# An antibody Fv against a DUF5666 domain-containing protein

The binder covers a face of β-strands and adjoining loops on a DUF5666 domain-containing protein from Bacteria candidate phyla. This surface is rich in arginine and lysine, with acidic residues among them and an uncharged stretch alongside.

Target sequence: MTAGVALLLGMFVTADAASVRVRCEKRADRSKISVDGNDLAAGSYTATATSGASSVTAAAKNAVGDEVEFDFDSNANDVAAGATSIPASFIQGNAVTGSIINASGQTVASSTVGCRVKN

Starting Fv: VH: QVQLQESGPGLVKPSQTLSLTCTVSAYSITSKYDDNWIRQHPGKGLEWIGYIYYDGDPYYNPSLKSRVTISRDTSKNQFSLKLSSVTAADTAVYYCARDYNNQVFDSWGQGTTLTVSS VL: DIQMTQSPSSLSASVGDRVTITCRASQNIIMFVAWYQQKPGKVPKPLIYSASQLQSGVPSRFSGSGSGTDFTLTISSLQPEDVATYFCHQTLTSHDTFGAGTKLELK

Modelled complex:
């Protein structure tokens, strides 16, 4: 409780709503997506990345502090380093939706973004 | 609080190279943001010049690509614009801005006026 | 390049009026439009992202709508401090493009 503000019956909620930063990058031979959750309660989270009809879910992991980061990549080196594997053609229409999902299966933050095209 | 601040010479002669620097505070230019240059000609709208990716790769407006270079100095948390072979048509207010989630330029510098005059 | 055609180029309205400003994209941009307010002598300030999402701290009298190619910024009840030029911005592609602006004045 905030000091001296909360009365026994007059509770208020200071809402730091969970948020997500989504970035995506499309190359002729690669799709790369990051889904980074912020202002999260302690606990376990997963993420989904969706583009067109394609969707993929990352393995769950615990927030560190109030943050969690998920990477999705078609590059084998990044997958070996812990990114969730996606096909190089995953990104469709230059748009991706990223969502952060808590241990109860609830989506706590979601964002749809345009992708940056690189060579 | 995120802040961006442009700096540069104010006045440049025709055919010279314009050089501007944006100094950034409260976030790192190596974070997952893209850092942009935009200009506004007197009494006109906004023209996007280019950005530099958080990994250091630049991307430019095709209409300016032959004359523009965007670079960065990560040790100073700065990114820069060079525009070569300037003419009076390059007179404008130049802004730096941060692109948030590829959705909006959420933080802008205050702008610096550049005049191209003999 | 995706062109953003903004209309009207200028308008005058009275305090309390409902004001609408439109942008048309030359191609389908889904909902990837941002809107900015620029007051005289000031830098552009973000108002709306993703066609309809209010930026933090923006008064609720501002709203955005549209999808595909046609987008609208609405001020439900004009206030004196809303005198500004308004710009739309397409954010789908790597080549960011802006509308030419709409200058809003008080009658």
């Amino acid at each position: 409780m905030t000091a001296g503000v909360a009365l026994l019956l007059g509770m208020f909620v200071t809402a730091d709503a969970a948020s997500v930063r989504v970035r995506c990058e499309k190359r002729a031979d690669r799709s790369k997506i990051s889904v980074d959750g912020n202002d999260l309660a302690a606990g376990s989270y997963t993420a989904t990345a969706t583009s067109g009809a394609s969707s993929v879910t990352a393995a769950a992991k615990n927030a560190v502090g109030d943050e969690v980061e998920f990477d999705f990549d078609s590059n084998a080196n990044d997958v070996a380093a812990g990114a969730t594997s996606i096909p190089a053609s995953f990104i469709q229409g230059n748009a991706v939706t990223g969502s952060i999902i808590n241990a109860s299966g609830q989506t706590v933050a979601s964002s749809t973004v345009g992708c940056r095209v690189k060579n | 609080q995120v802040q961006l601040q442009e700096s540069g010479p104010g006045l440049v002669k025709p055919s010279q190279t314009l050089s501007l620097t944006c100094t950034v505070s409260a976030y790192s230019i190596t974070s997952k943001y893209d850092d942009n240059w935009i200009r506004q000609h007197p009494g006109k709208g906004l023209e996007w010049i280019g950005y530099i990716y958080y990994d250091g790769d630049p991307y430019y407006n095709p209409s300016l690509k032959s004359r523009v270079t965007i670079s960065r100095d990560t040790s100073k948390n700065q990114f820069s614009l060079k525009l070569s072979s300037v003419t009076a048509a390059d007179t404008a207010v130049y802004y730096c801005a941060r692109d948030y989630n590829n959705q909006v330029f959420d933080s802008w510098g205050q702008g610096t006026t550049l005049t191209v005059s003999s | 390049d995706i062109q953003m055609t903004q209309s009207p180029s200028s308008l005058s309205a009275s305090v309390g009026d409902r004001v609408t400003i439109t942008c048309r994209a030359s191609q389908n941009i889904i909902m990837f439009v941002a809107w900015y307010q620029q007051k005289p002598g000031k830098v552009p300030k973000p108002l709306i992202y993703s066609a309809s999402q209010l930026q933090s701290g923006v008064p609720s009298r501002f709203s955005g709508s549209g999808s595909g190619t046609d987008f609208t910024l609405t001020i439900s009840s004009l206030q004196p401090e809303d005198v500004a030029t308004y710009f739309c911005h397409q954010t789908l592609t790597s080549h960011d493009t802006f509308g030419a602006g709409t200058k809003l004045e008080l009658k």

All structures and outcomes here come from computer modelling, so they are plausible predictions that no experiment has checked. Numbering runs sequentially along each chain. Binder residues carry a VH or VL label, and unlabelled residues belong to the target. Each candidate is built on and compared with the template, the best design so far.

## The basic residues and the uncharged stretch

The first candidate is VH D57L + VH N101Y + VL D96Y. In the template, VH Asp57 pairs with Lys118, VH Asn101 rests against Arg21, and VL Asp96 pairs with Arg116. The predicted effect is strongly negative. No reliable pose emerges, plausibly because two salt bridges disappear at once.

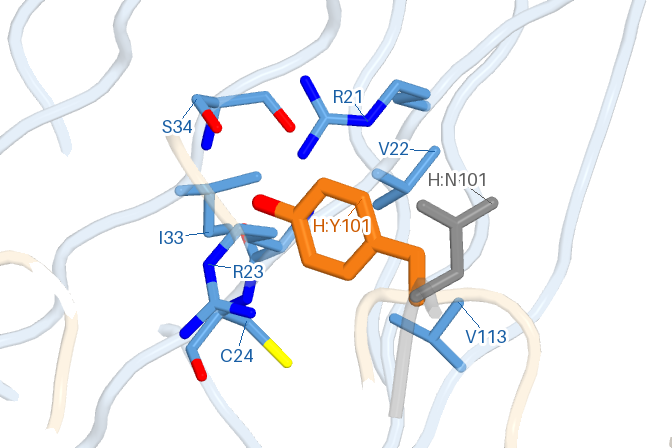
VH N101Y is overlaid on the template's pose near Arg21, Arg23 and Val113, with the old side chain gray, the new one orange and target residues blue. Each close-up shows one of several predicted models, with close polar atoms joined by dashes; the text follows the consensus of the predictions, so the two can differ.

VH D34S + VH Y100H + VL S94I replaces, respectively, an aspartate bridging Arg23 and Arg116, a tyrosine against Arg21, and a serine hydrogen-bonded to the Val117 backbone. The set is predicted to be highly deleterious. The Fv cannot be placed with confidence, and removing an acid between two arginines may contribute.

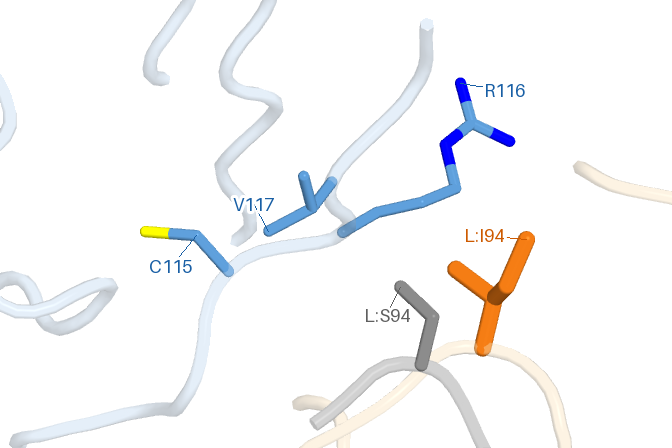
VL S94I is shown with Cys115, Arg116 and Val117.

VL F32W enlarges a CDR-L1 ring that lies on Ala95, Thr112, Val113 and Gly114. It is predicted to destabilize the complex. Tryptophan keeps the other contacts but loses Thr112, suggesting that phenylalanine better matches the shape of this patch.

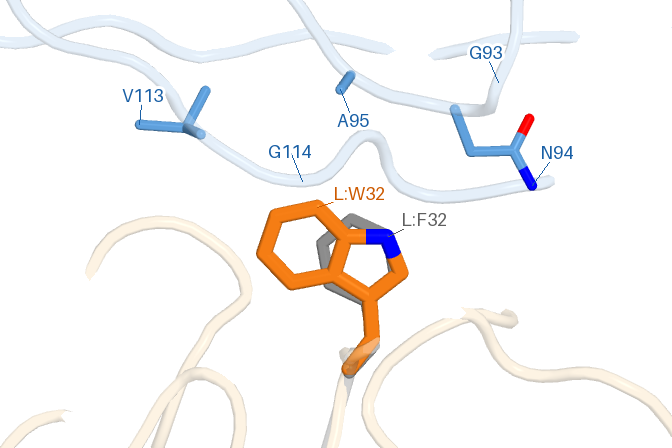
VL F32W appears near Ala95, Val113 and Gly114, with the old binder overlaid on the new pose.

In VH Y33D + VH Y100W + VH Q103L, both original tyrosines lean on Arg21, while the glutamine touches Val113 and hydrogen-bonds to Ser111 and the Thr112 backbone. A large negative effect is predicted. Leucine cannot make those hydrogen bonds, but without a dependable pose the cause stays open.

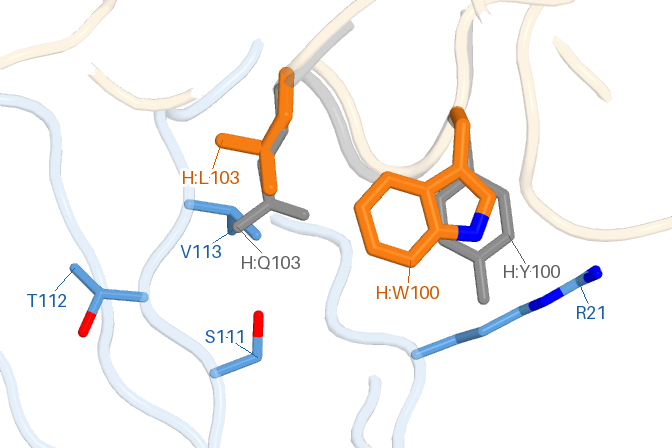
VH Q103L and VH Y100W are shown with Arg21, Ser111, Thr112 and Val113.

## The VH loops around Arg23 and Glu25

VH Y53R + VL S50K + VL S94M alters a tyrosine against Glu25 and Arg116, a serine grazing Thr112, and the serine bonded to the Val117 backbone. The combination is predicted to be deleterious. VH Arg53 pairs with Glu25 but approaches the target's Arg27 and Lys32, and VL Lys50 bonds to the Thr112 backbone. VL Met94 touches Val117 without a hydrogen bond, and VH Gln103 loses its bonds too, so the losses may outweigh the gains.

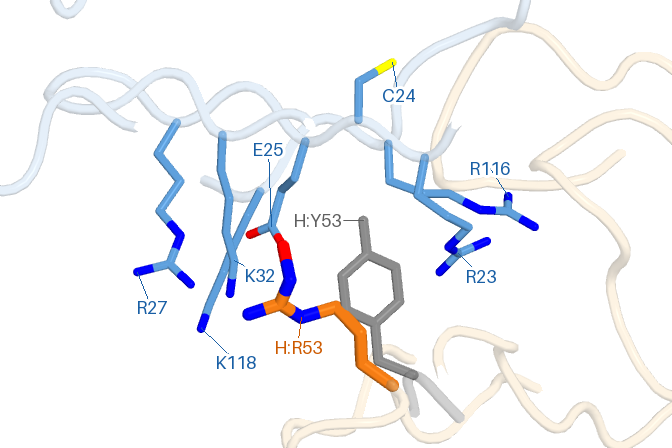
VH Y53R is shown among the target's Glu25, Arg27 and Lys32.

VH Y53H puts a smaller ring in place of the same tyrosine beside Glu25 and Arg116. The prediction is neutral, and the starting design remains the template. Histidine hydrogen-bonds to Glu25, perhaps offsetting bonds lost at VH Gln103.

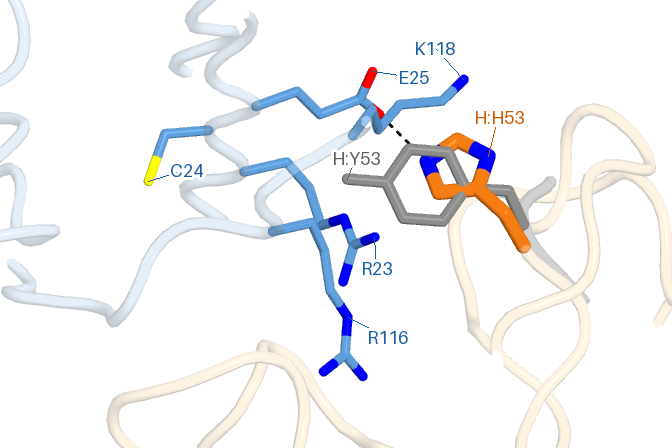
VH Y53H appears with Arg23, Glu25 and Arg116.

VH Y33T + VH D34E + VH Y59D changes a tyrosine on Arg21, the aspartate between Arg23 and Arg116, and a CDR-H2 tyrosine with no lasting contact. The predicted effect is positive, and this candidate becomes the template. VH Thr33 and VH Glu34 only brush the target, and VH Asp59 has no steady partner. The benefit may come from CDR-H1 settling differently, since the backbones of VH Ser31 and VH Lys32 gain hydrogen bonds to Arg21 and Arg23, respectively.

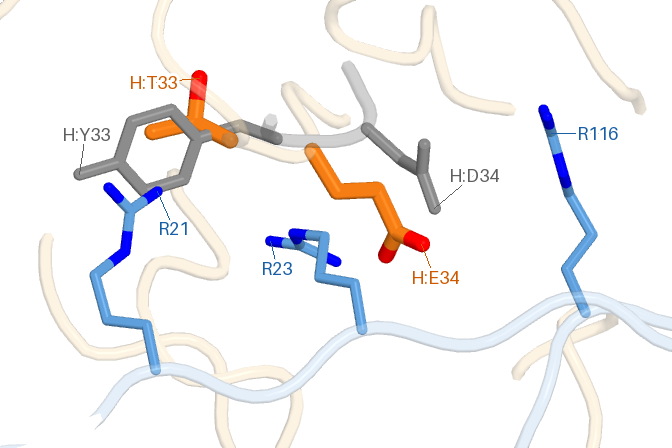
VH D34E and VH Y33T are shown with Arg21, Arg23 and Arg116.

## CDR-H3 and CDR-L3 around Val113 and Gly114

VH D55S + VH N101Y + VH N102K replaces an aspartate now paired with Arg116, an asparagine skimming Arg21 and Val113, and another that touches Val113 and bonds to the Gly114 backbone. Together they are predicted to destabilize the complex severely. No convincing pose is found, possibly because the added net positive charge suits this basic surface poorly.

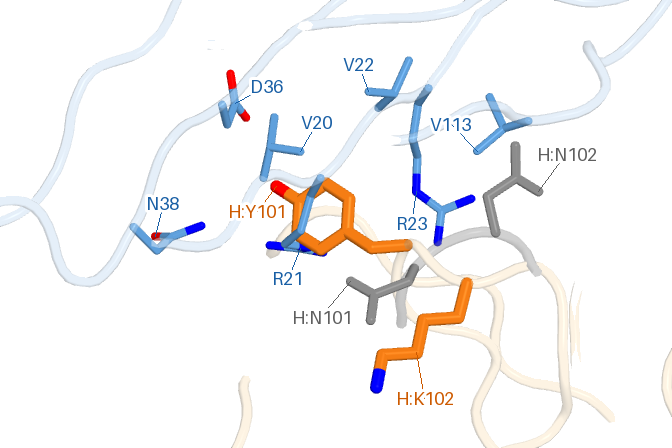
VH N101Y and VH N102K are overlaid on the template's pose near Arg21, Arg23 and Val113.

VL L92G removes the side chain of a leucine that meets Asn94 through packing and a backbone hydrogen bond. The substitution is predicted to be beneficial and is carried forward. Glycine makes only glancing contact, while VH Glu34 gains a salt bridge to Arg23 and CDR-H2 loses bridges to Arg116. Less bulk may let the Fv reseat, though the local contacts do not explain the gain.

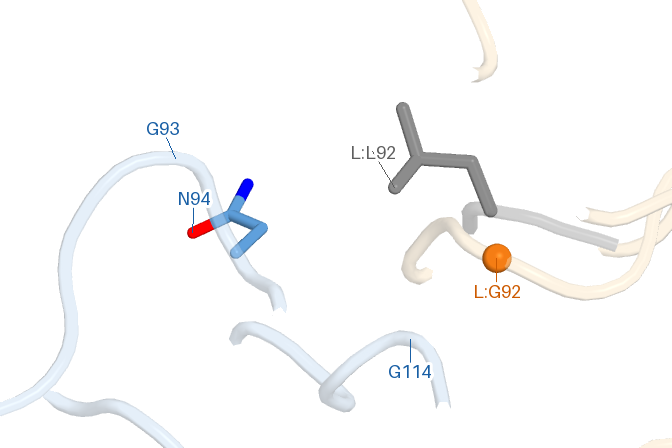
VL L92G is shown beside Gly93, Asn94 and Gly114.

VH Q103K places a charge where glutamine bonds to Ser111 and lies against Val113. Its predicted effect is neutral, leaving the template unchanged. Lysine gives up both contacts and sits near the like-charged Arg116, but gains elsewhere, including a salt bridge from VH Asp55 to the target's Lys32, may compensate.

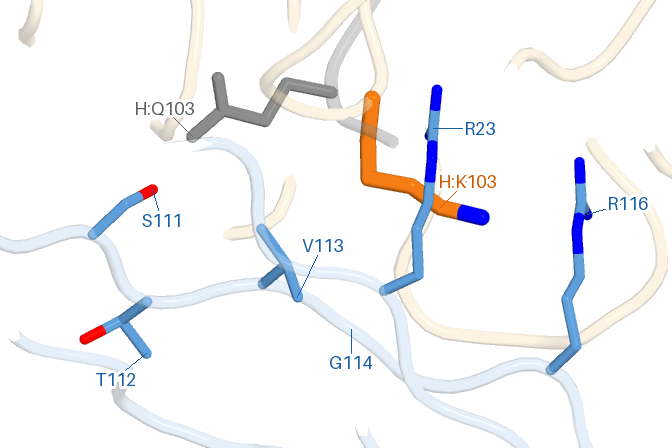
VH Q103K appears with Ser111, Val113 and Arg116.

## CDR-H1 and the charged strands

VH E34Y + VH N101V + VL F32T exchanges the glutamate bridging Arg23 and Arg116, an asparagine loosely touching Arg21 and its neighbours, and the ring covering Ala95 and Thr112 to Gly114. The prediction is strongly negative. The pose shifts, with VH Tyr34 bonding to Glu25, VH Val101 resting on Arg21, and VL Thr32 making no steady contact. The lost salt bridges and lost aromatic packing are both likely contributors.

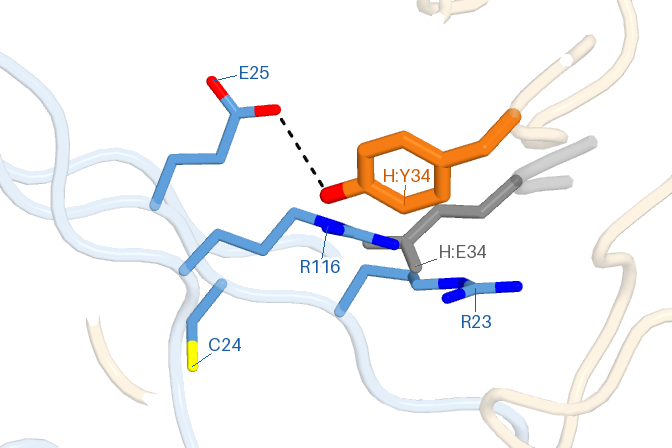
VH E34Y is shown with Arg23, Glu25 and Arg116.

VH K32E reverses the charge of a lysine that touches Ser34 and forms salt bridges with Asp36, Glu69 and Asp71. This single substitution is predicted to be severely deleterious. Glutamate pairs with Arg23, which VH Glu34 loses, and lies close to Asp36. The acidic cluster appears to need a positive partner.

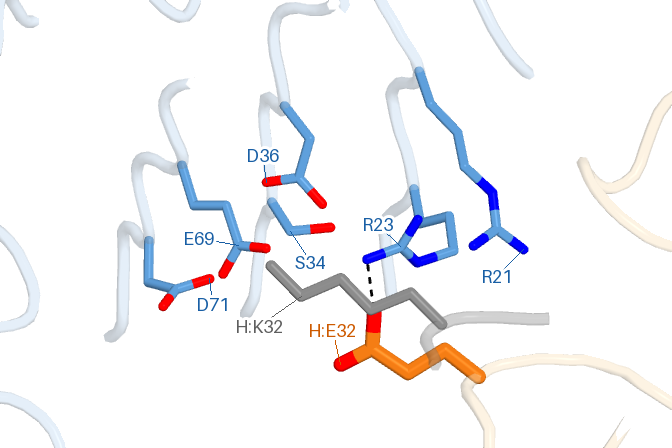
VH K32E is shown with Arg23, Asp36, Glu69 and Asp71.

## CDR-H2 between Arg23 and Lys118

VH Y53R is tested alone, on a template whose tyrosine only skims Arg23, Glu25, Lys118 and nearby residues. It is predicted to be neutral and is not kept. A new salt bridge to Glu25 is probably balanced by repulsion from Arg27 and Lys118.

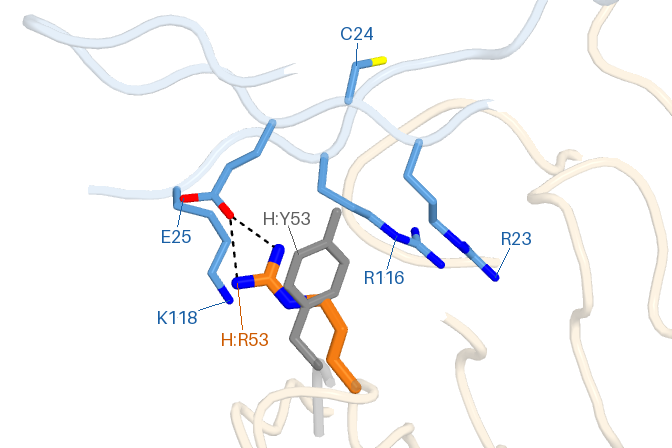
VH Y53R appears near Arg23, Glu25 and Lys118.

VH P58T + VH Q103K + VL Q53T changes the VH glutamine on Ser111 and Val113, plus two residues without persistent contacts. The set is predicted to stabilize the complex and enters the template. The VH Thr58 backbone bonds to Lys118, VH Lys103 keeps the glutamine's contacts, and VL Thr53 remains unengaged. VH Tyr51 also gains a bond to Arg23. Removing proline may let CDR-H2 adjust, although no candidate isolates that change.

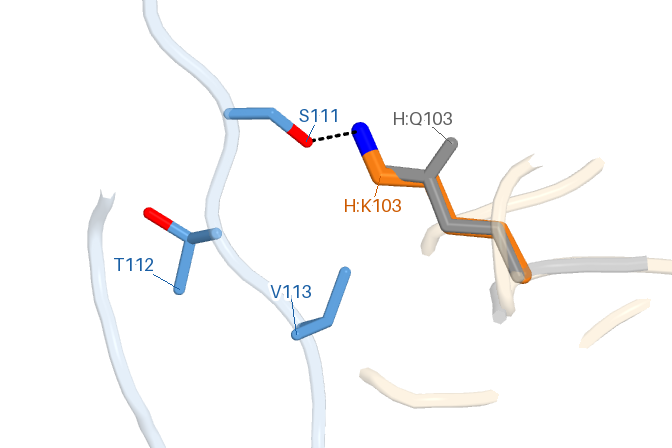
VH Q103K is shown with Ser111, Thr112 and Val113.

VH Y53W + VH D57E + VL M31N replaces a tyrosine now against Arg23, an aspartate paired with Lys118 near Glu25, and a methionine on Thr112. The predicted effect is negative. VH Trp53 lies against Cys24, Glu25 and Arg116, and VH Glu57 adds a bridge to Arg27. However, VL Asn31 leaves Thr112 and both VH Glu34 and VH Tyr51 lose their bonds to Arg23, which may cost more.

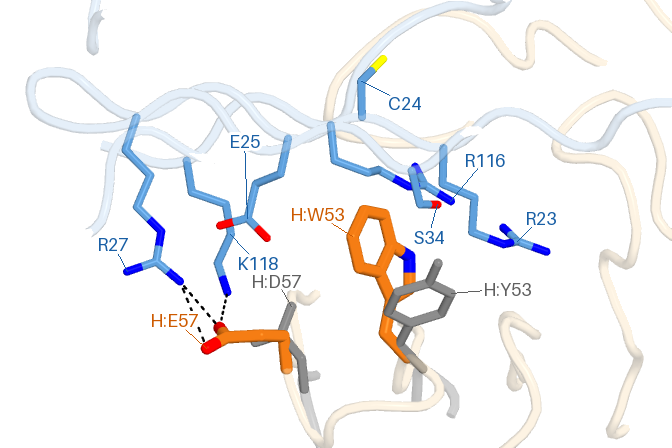
VH D57E and VH Y53W are shown with Glu25, Arg27, Arg116 and Lys118.

VH Y51L removes a tyrosine that hydrogen-bonds to Arg23 and lies against Arg116. It is predicted to destabilize the complex greatly. Leucine holds neither contact, and the bond from VH Thr58 to Lys118 also goes. Tyrosine's reach, ring and hydroxyl seem well suited to engaging both arginines.

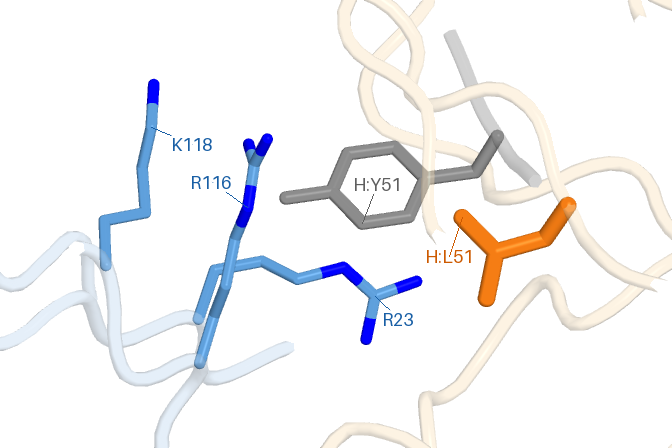
VH Y51L is shown with Arg23, Arg116 and Lys118.

## The whole interface

The best design carries VH Y33T + VH D34E + VH P58T + VH Y59D + VH Q103K + VL Q53T + VL L92G. Its predicted effect relative to the start is strongly positive, and its interface is modelled with confidence.

Final Fv: VH: QVQLQESGPGLVKPSQTLSLTCTVSAYSITSKTEDNWIRQHPGKGLEWIGYIYYDGDTDYNPSLKSRVTISRDTSKNQFSLKLSSVTAADTAVYYCARDYNNKVFDSWGQGTTLTVSS VL: DIQMTQSPSSLSASVGDRVTITCRASQNIIMFVAWYQQKPGKVPKPLIYSASTLQSGVPSRFSGSGSGTDFTLTISSLQPEDVATYFCHQTGTSHDTFGAGTKLELK

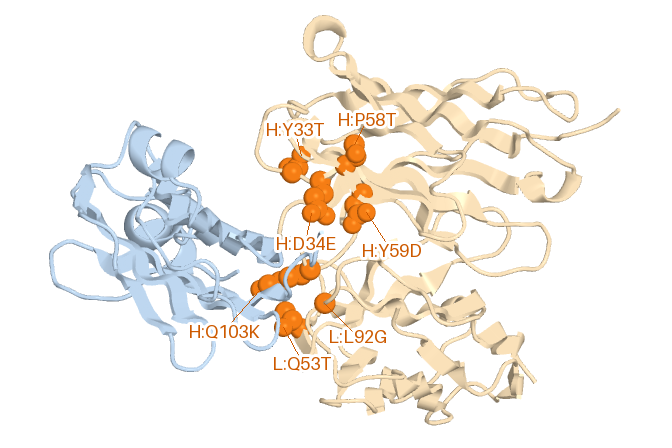
The final complex is shown with the target pale blue, the binder pale orange and side chains that differ from the start as orange spheres.

The predictions favor a binder that matches charge locally and keeps well-fitted aromatic rings. Single substitutions give the clearest support to lysine at VH 32 against Asp36, Glu69 and Asp71, tyrosine at VH 51 between Arg23 and Arg116, and phenylalanine at VL 32 on the uncharged patch. Glycine is preferred to leucine at VL 92.

Combined substitutions suggest, less directly, keeping acids at VH 34, VH 57 and VL 96 to meet Arg23, Arg116 and Lys118. VH 53 tolerates histidine or arginine, and VH 103 accepts glutamine or lysine. The predictions disfavor placing an acid against the acidic cluster, stripping the basic residues of their partners, enlarging the ring at VL 32 or removing the one at VH 51. A new salt bridge appears to offer little when it brings like charges together or displaces existing bonds.